# Mutating an antibody Fv against acetolactate synthase small subunit

The target was the acetolactate synthase small subunit from a Planctomycetota bacterium.

Target sequence: MAKIVPVVKVQDFIGQDVVARDLMLISVTCPPEKRPEMMALIEMFNGKVVDIAQKIVMVEIAGPESKIEAFIDACRPYGIKSMVRTGTVAMARQTRTKTEE

Starting Fv, numbered sequentially along each chain: VH: EVQLQESGPSLVKPSQTLSLTCSVTGDSITGQFWSWIRKFPGNKLEYMGYIFSERYTYYHPSLKSRISITRDTSKNQYYLQLNSVTTEDTATYYCARRFGIYWGQGTSVTVSS VL: DIVLTQSPATLSVTPGDSVSLSCRASQSVSDSIHWYQQKSHESPRLLIKYASELNSGIPSRFSGSGSGTDFTLSINSVETEDFGMYFCQQASPFSSTFGGGTKLEIK

The two are predicted to dock like this:
Amino acid sequence: MAKIVPVVKVQDFIGQDVVARDLMLISVTCPPEKRPEMMALIEMFNGKVVDIAQKIVMVEIAGPESKIEAFIDACRPYGIKSMVRTGTVAMARQTRTKTEE
Amino acid sequence: EVQLQESGPSLVKPSQTLSLTCSVTGDSITGQFWSWIRKFPGNKLEYMGYIFSERYTYYHPSLKSRISITRDTSKNQYYLQLNSVTTEDTATYYCARRFGIYWGQGTSVTVSS
Amino acid sequence: DIVLTQSPATLSVTPGDSVSLSCRASQSVSDSIHWYQQKSHESPRLLIKYASELNSGIPSRFSGSGSGTDFTLSINSVETEDFGMYFCQQASPFSSTFGGGTKLEIK
């Protein structure tokens, strides 16, 4: 039986120094002749191949929004079949000189 | 938001190395493609190459033997080095984000004795 | 290597005319064609991305169409500020090239 974990706190990060990350799964058309290029692209972005079919590669990419968008743009020439994203999670950076207002 | 500014010499002698700097503000240079593009006097554009990281660069085949693109993430800058220049390398040089989404203002470089 | 051929090389028009500029790729590039305007002494300005997506801040008289190998930039009712050079670009992480350009000039 799965347990729902309640949200402990919600914090507004406008104007704060934060670490922010998003997770995407993306399916891209990739026939065998294009696979070396696609594998190089995935490695560049520190992504993971999570599924392979005859003409499709599914990739997991995690990172800040700019990295996610850059990968999406790089995949457009191959043809994007589908994608899903979790949305951004964020946490304030831990610094010893930060003062709360 | 993101701004790019080229800097470097405006005059270089033949056979020397052309060295240019692109200073980036408004975002970190990590995790993105950063390009060098040049425009020749006849209004022809040439895509020279990009850097994505120290392990991943692309160079136009015609320049591959004499071009180097590097970066310094602590200064948020990336660099062009073009070796053994000739008068054919006289051009306006641009830095650009993602192959051309954002362009710097350009810097004019003349190769002349 | 992908070659982009732009035509015509020069197009002379009167303000108010509607025009179409052609970019043809030597092999299929899907929709990975971008269109730029460059006026004298200025940096290139992105007009259209991915063949048909109007860039933010670009007037709606500009539009793009095509896929595969044949692409068109259209300007509906040319204004005096529109004269200058127009370039198409194919761009990917493994190849990027520009077309030779079309000069749009006043007749």

All structures and binding effects here came from computation, not measurement.

## Round 1

Against the target, the light-chain S32R/Y50M variant was predicted to perform far worse than the baseline, here the starting Fv. In CDR-L2, Tyr50 had hydrogen-bonded to target Asp73 and packed against Arg76, while Ser32 in CDR-L1 had grazed target Arg76 and Pro77. The variant could not be placed reliably. Methionine lacks tyrosine's hydroxyl, and an arginine beside target Arg76 may have added crowding and charge repulsion.

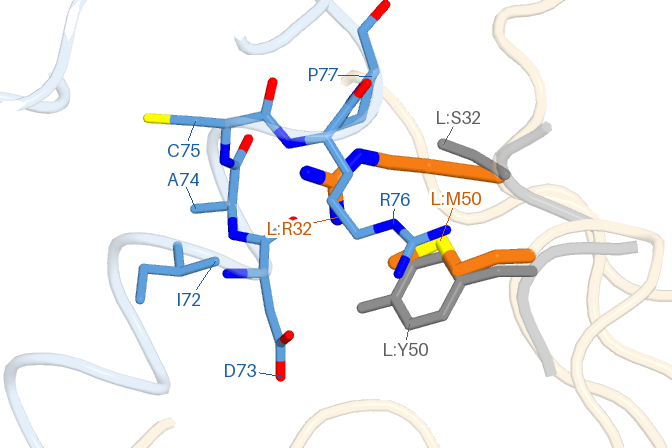
Light-chain S32R/Y50M overlaid on the baseline pose near target Asp73, Arg76 and Pro77, with old side chains gray, new ones orange and target residues blue. Throughout, dashed lines are the polar contacts of just the one model drawn; a bond that most other predictions lack is treated as absent in the text.

## Round 2

With light-chain S32R/S92T in place, the baseline was expected to remain by far the better binder. Both serines had lain at the edge of target Pro77, with Ser92 approaching from CDR-L3. No dependable pose emerged. Arg32 again came under suspicion, this time with light-chain Tyr50 intact, although the branched threonine could also have contributed.

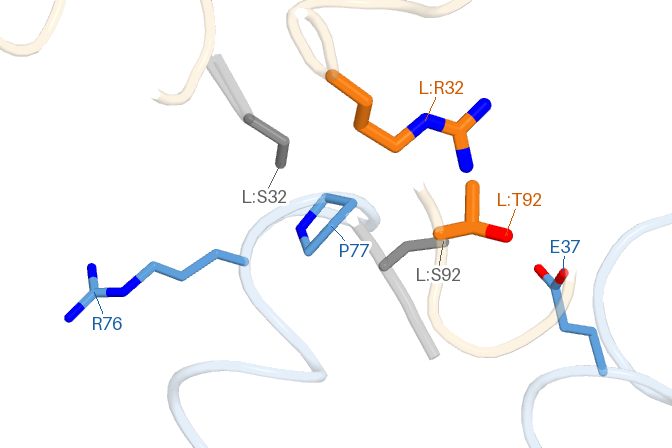
Light-chain S32R/S92T with target Glu37, Arg76 and Pro77.

## Round 3

Relative to the baseline, light-chain D31I/Y50N greatly weakened the predicted association. Asp31 in CDR-L1 had formed a salt bridge with target Arg76, which isoleucine cannot make, and asparagine offers neither the reach nor the aromatic face of Tyr50. The new contacts were uncertain, but the pair probably removed two partners of target Arg76 at once.

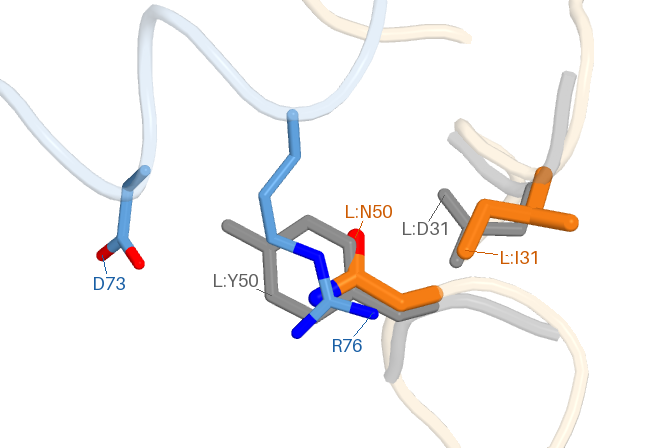
Light-chain D31I/Y50N overlaid on the baseline pose beside target Asp73 and Arg76.

## Round 4

The computed result for heavy-chain R55G with light-chain I33L was essentially unaltered binding. Glycine removed the CDR-H2 salt bridge to target Glu43, and neighboring heavy-chain Tyr56 lost its hydrogen bond and packing with that glutamate. Light-chain position 33 made no lasting contact before or after, though light-chain Ser32 now packed against target Arg76. Either the Glu43 contacts mattered little or their loss was offset. Neither mutation was kept.

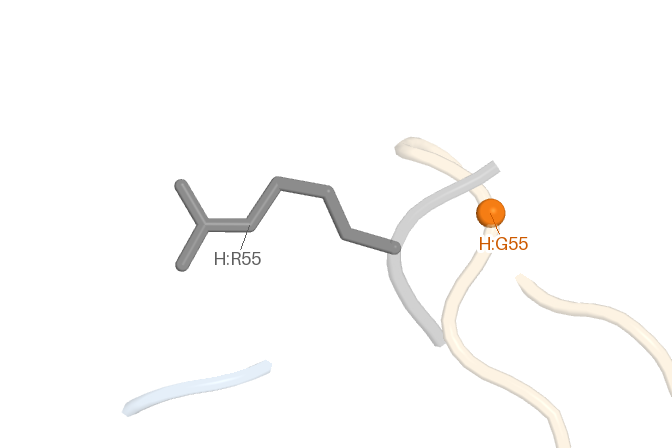
Heavy-chain R55G, with the baseline overlaid on the new pose and no target residue near enough to draw.

## Round 5

Next came heavy-chain Y50F with light-chain F94P, which sharply worsened predicted binding. Phe94 in CDR-L3 had covered Glu37, Ala40 and Leu41 on a target helix, whereas heavy-chain Tyr50 in CDR-H2 had only brushed target Met44. Proline would give up much of that coverage and constrain the loop, making it the likelier cause. Without a reliable pose, however, a role for the lost hydroxyl could not be excluded.

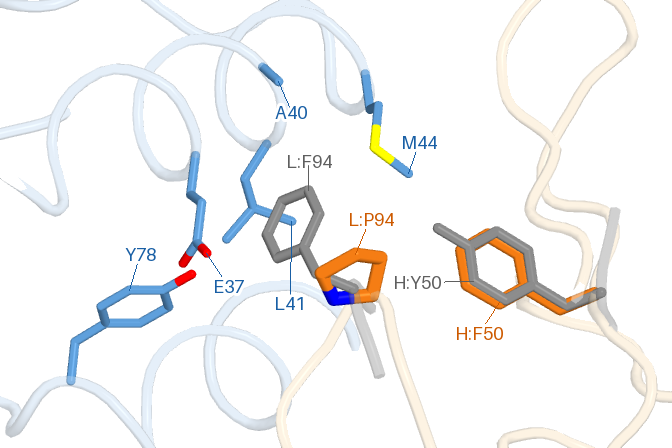
Heavy-chain Y50F and light-chain F94P overlaid on the baseline pose near target Glu37, Ala40, Leu41 and Met44.

## Round 6

The variant carrying heavy-chain F52L and light-chain P93Y was predicted to perform far worse than the baseline. Phe52 in CDR-H2 had rested on target Met44 and Phe45, and Pro93 in CDR-L3 on target Leu41 and Ala74. No convincing complex resulted. Leucine may have covered the hydrophobic patch less fully, while tyrosine put a large ring where a compact, rigid residue had fitted.

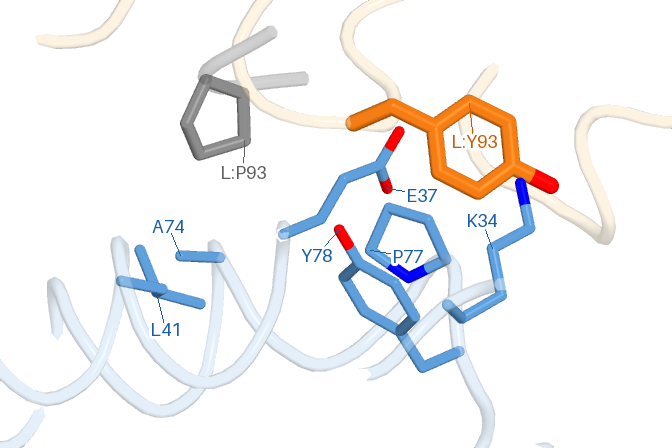
Light-chain P93Y overlaid on the baseline pose among target Leu41, Ala74, Pro77 and Tyr78.

## Round 7

With heavy-chain Y56R and light-chain Y50L introduced, the baseline was expected to be much the stronger binder. Heavy-chain Tyr56 had hydrogen-bonded to target Glu43 and packed against it and Met44, while light-chain Tyr50 had engaged target Asp73 and Arg76. The variant's placement was unresolved. Because losing the Glu43 contacts had been tolerated in round 4, the light-chain tyrosine or the packing on target Met44 seemed the costlier loss.

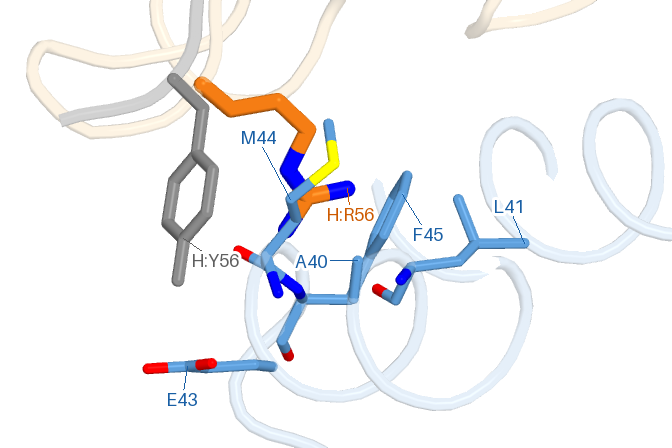
Heavy-chain Y56R overlaid on the baseline pose near target Glu43, Met44 and Phe45.

## Round 8

Relative to the baseline, heavy-chain G31N with light-chain S92F strengthened the predicted association. Gly31 in CDR-H1 had skimmed target Phe45, Lys67 and Ala70, and asparagine supplied a side chain that packed against Lys67. In CDR-L3, Phe92 turned serine's glancing contact with target Pro77 into real packing, plausibly because aromatic faces pair well with proline rings.

Nearby, light-chain Pro93 gained contact with target Tyr78, and light-chain Phe94 with target Met44. The mutations could not be credited separately, and both entered the baseline.

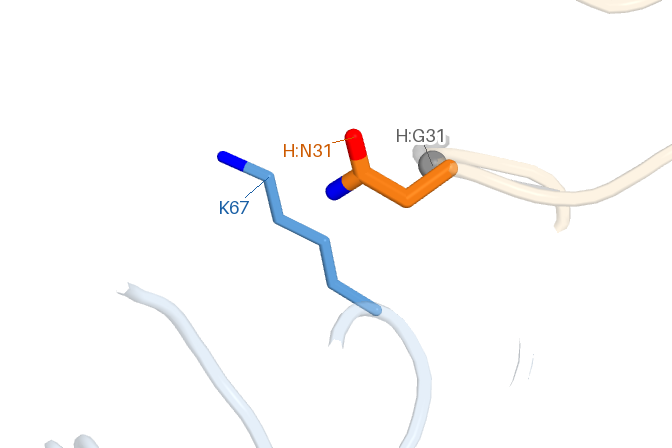
Heavy-chain G31N beside target Lys67.

## Round 9

For light-chain S30N/A91L, the computed result was tighter binding. Ser30 in CDR-L1 had made only marginal contact with target Pro77 in the baseline. Asn30 packed against it and hydrogen-bonded to the target backbone at Pro77 and Tyr78, suggesting that the longer amide reached groups at the helix end that serine could not.

Position 91 in CDR-L3 only grazed target Pro77, as alanine or leucine. Elsewhere, light-chain Tyr50 recovered the hydrogen bond to target Asp73 seen in the starting Fv, and light-chain Phe92 reached target Lys34. Both mutations were carried forward, their individual shares unknown.

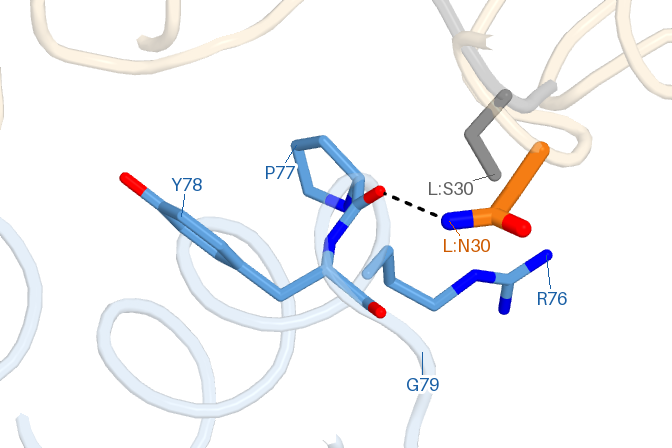
Light-chain S30N with target Arg76, Pro77, Tyr78 and Gly79.

## Round 10

Next came light-chain N30G/F92S, which worsened predicted binding. Gly30 lost asparagine's backbone hydrogen bonds and packing. Phe92 had lain against target Lys34, Pro77 and Tyr78, whereas serine scarcely reached Pro77. Light-chain Pro93 gained packing on that proline, but light-chain Ser32 lost it, and heavy-chain Tyr56 no longer packed against target Glu43. This supported the joint value of Asn30 and Phe92, and both stayed in the baseline.

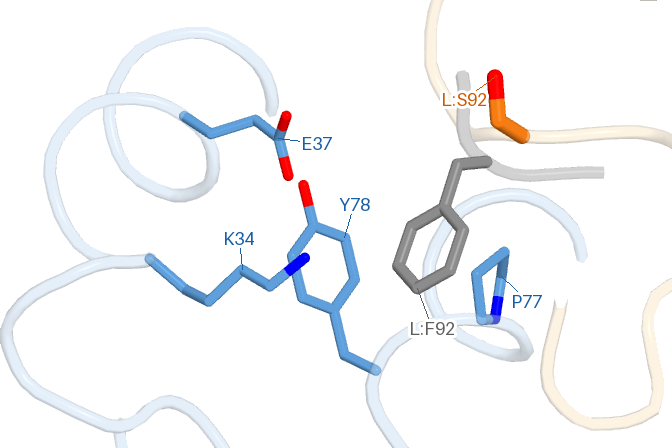
Light-chain F92S with target Lys34, Glu37, Pro77 and Tyr78.

## Round 11

Against the target, the variant with heavy-chain R98G and light-chain S32A was predicted to outperform the baseline. Ser32 had packed against target Pro77 alone, while Ala32 contacted Arg76 too, perhaps because a methyl group suited this close approach better than a polar side chain.

Arg98 in CDR-H3 had formed a salt bridge with target Asp73 in the starting Fv, but by now held no stable contact, and glycine made none either. Heavy-chain Tyr50 gained packing on target Met44. The contacts left the role of R98G unclear, and both mutations joined the baseline.

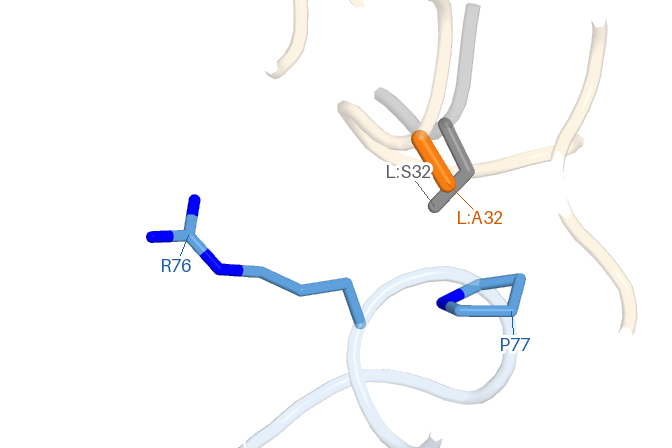
Light-chain S32A beside target Arg76 and Pro77.

## Round 12

With light-chain V29F/A32L in place, the baseline was expected to remain the far better binder. Within CDR-L1, Ala32 had sat against target Arg76 and Pro77, which Val29 had touched only lightly. The variant had no trustworthy pose. Both mutations added bulk, and crowding at position 32 would fit the arginine variants as well, although Phe29 might itself have distorted the loop.

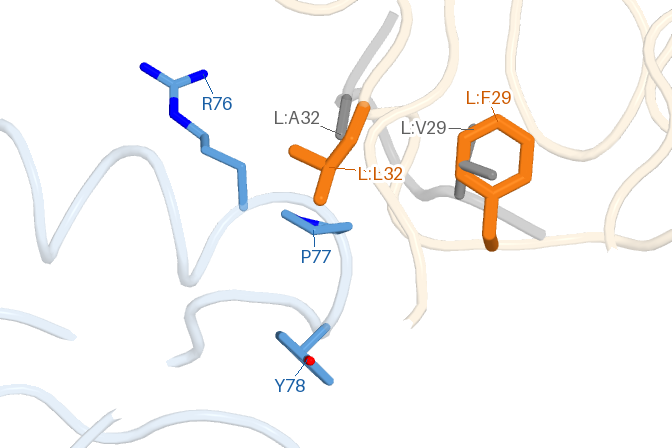
Light-chain V29F/A32L overlaid on the baseline pose near target Arg76, Pro77 and Tyr78.

## Round 13

Relative to the baseline, heavy-chain F52I with light-chain Y50M severely weakened the modelled association. Phe52 had covered target Met44 and Phe45, while Tyr50 had hydrogen-bonded to target Asp73 and packed against it and Arg76. New contacts could not be assigned. Both replacements were hydrophobic, suggesting that hydrophobicity alone could not replace the original aromatic residue at one or both sites.

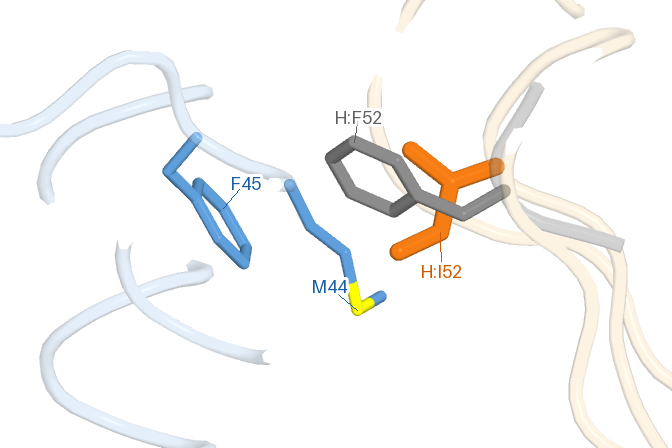
Heavy-chain F52I overlaid on the baseline pose beside target Met44 and Phe45.

## Round 14

For heavy-chain F33Y with light-chain D31E, the computed result was much weaker binding. Phe33 in CDR-H1 had nestled against target Met44, Phe45 and Ala74, and Asp31 had paired with target Arg76. Although both changes were conservative, no reliable pose remained. A hydroxyl may have been costly to bury in that nonpolar patch, or the longer glutamate may have misaligned the salt bridge.

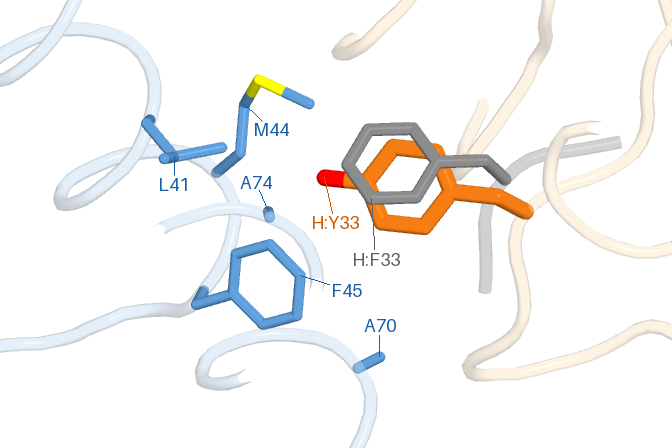
Heavy-chain F33Y overlaid on the baseline pose among target Met44, Phe45, Ala70 and Ala74.

## Round 15

Next came heavy-chain Y56K with light-chain F94Y, which greatly worsened predicted binding and was not kept. Tyr56 had engaged target Glu43 and Met44, and Phe94 had spanned target Glu37, Ala40, Leu41 and Met44. The variant's binding mode was uncertain. Lysine could in principle pair with Glu43 but lacks a ring to cover Met44, and the hydroxyl of Tyr94 may have fitted poorly against the helix.

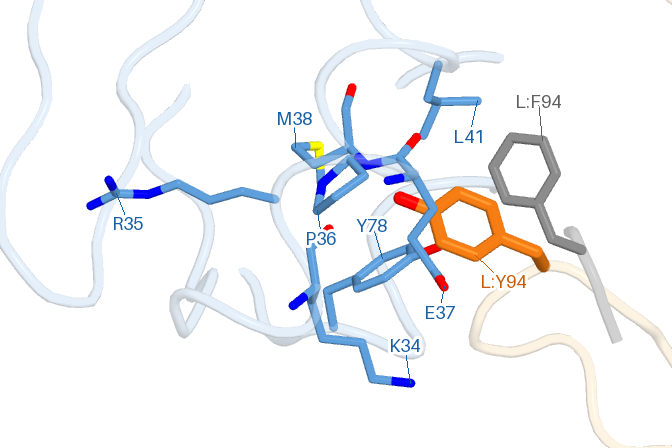
Light-chain F94Y overlaid on the baseline pose near target Lys34, Glu37, Leu41 and Tyr78.

## The resulting design and what the target favored

The best design was the round 11 variant, predicted to bind far better than the starting Fv and modelled with a confident interface. It carried heavy-chain G31N/R98G and light-chain S30N/S32A/A91L/S92F.

Final sequence: VH: EVQLQESGPSLVKPSQTLSLTCSVTGDSITNQFWSWIRKFPGNKLEYMGYIFSERYTYYHPSLKSRISITRDTSKNQYYLQLNSVTTEDTATYYCARGFGIYWGQGTSVTVSS VL: DIVLTQSPATLSVTPGDSVSLSCRASQSVNDAIHWYQQKSHESPRLLIKYASELNSGIPSRFSGSGSGTDFTLSINSVETEDFGMYFCQQLFPFSSTFGGGTKLEIK

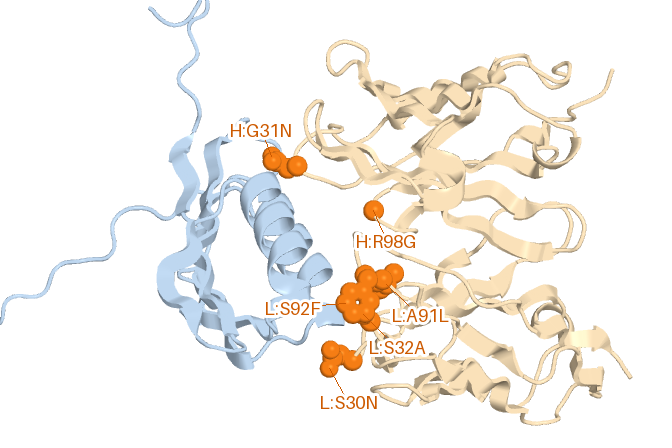
The whole final complex, with the target pale blue, the binder pale orange and side chains that differ from the start as orange spheres.

On the target helix bearing Leu41, Met44 and Phe45, the predictions favored nonpolar rings: heavy-chain Phe33 and Phe52 and light-chain Pro93 and Phe94, supported by heavy-chain Tyr50 and Tyr56. Around target Asp73 to Tyr78, they favored a mixed light-chain surface, with an amide at 30 for the backbone, aspartate at 31 for Arg76, a small residue at 32, tyrosine at 50 for Asp73 and phenylalanine at 92 over Pro77. Heavy-chain Asn31 added contact with target Lys67, whereas the salt bridges from heavy-chain Arg55 and Arg98 appeared dispensable.

Because mutations came in pairs, each single-position preference remained an inference. With that limit, the predictions argued against bulk at light-chain 32, trimming light-chain Asn30 and Phe92, replacing the interface rings with non-aromatic side chains, and adding hydroxyls to heavy-chain Phe33 or light-chain Phe94.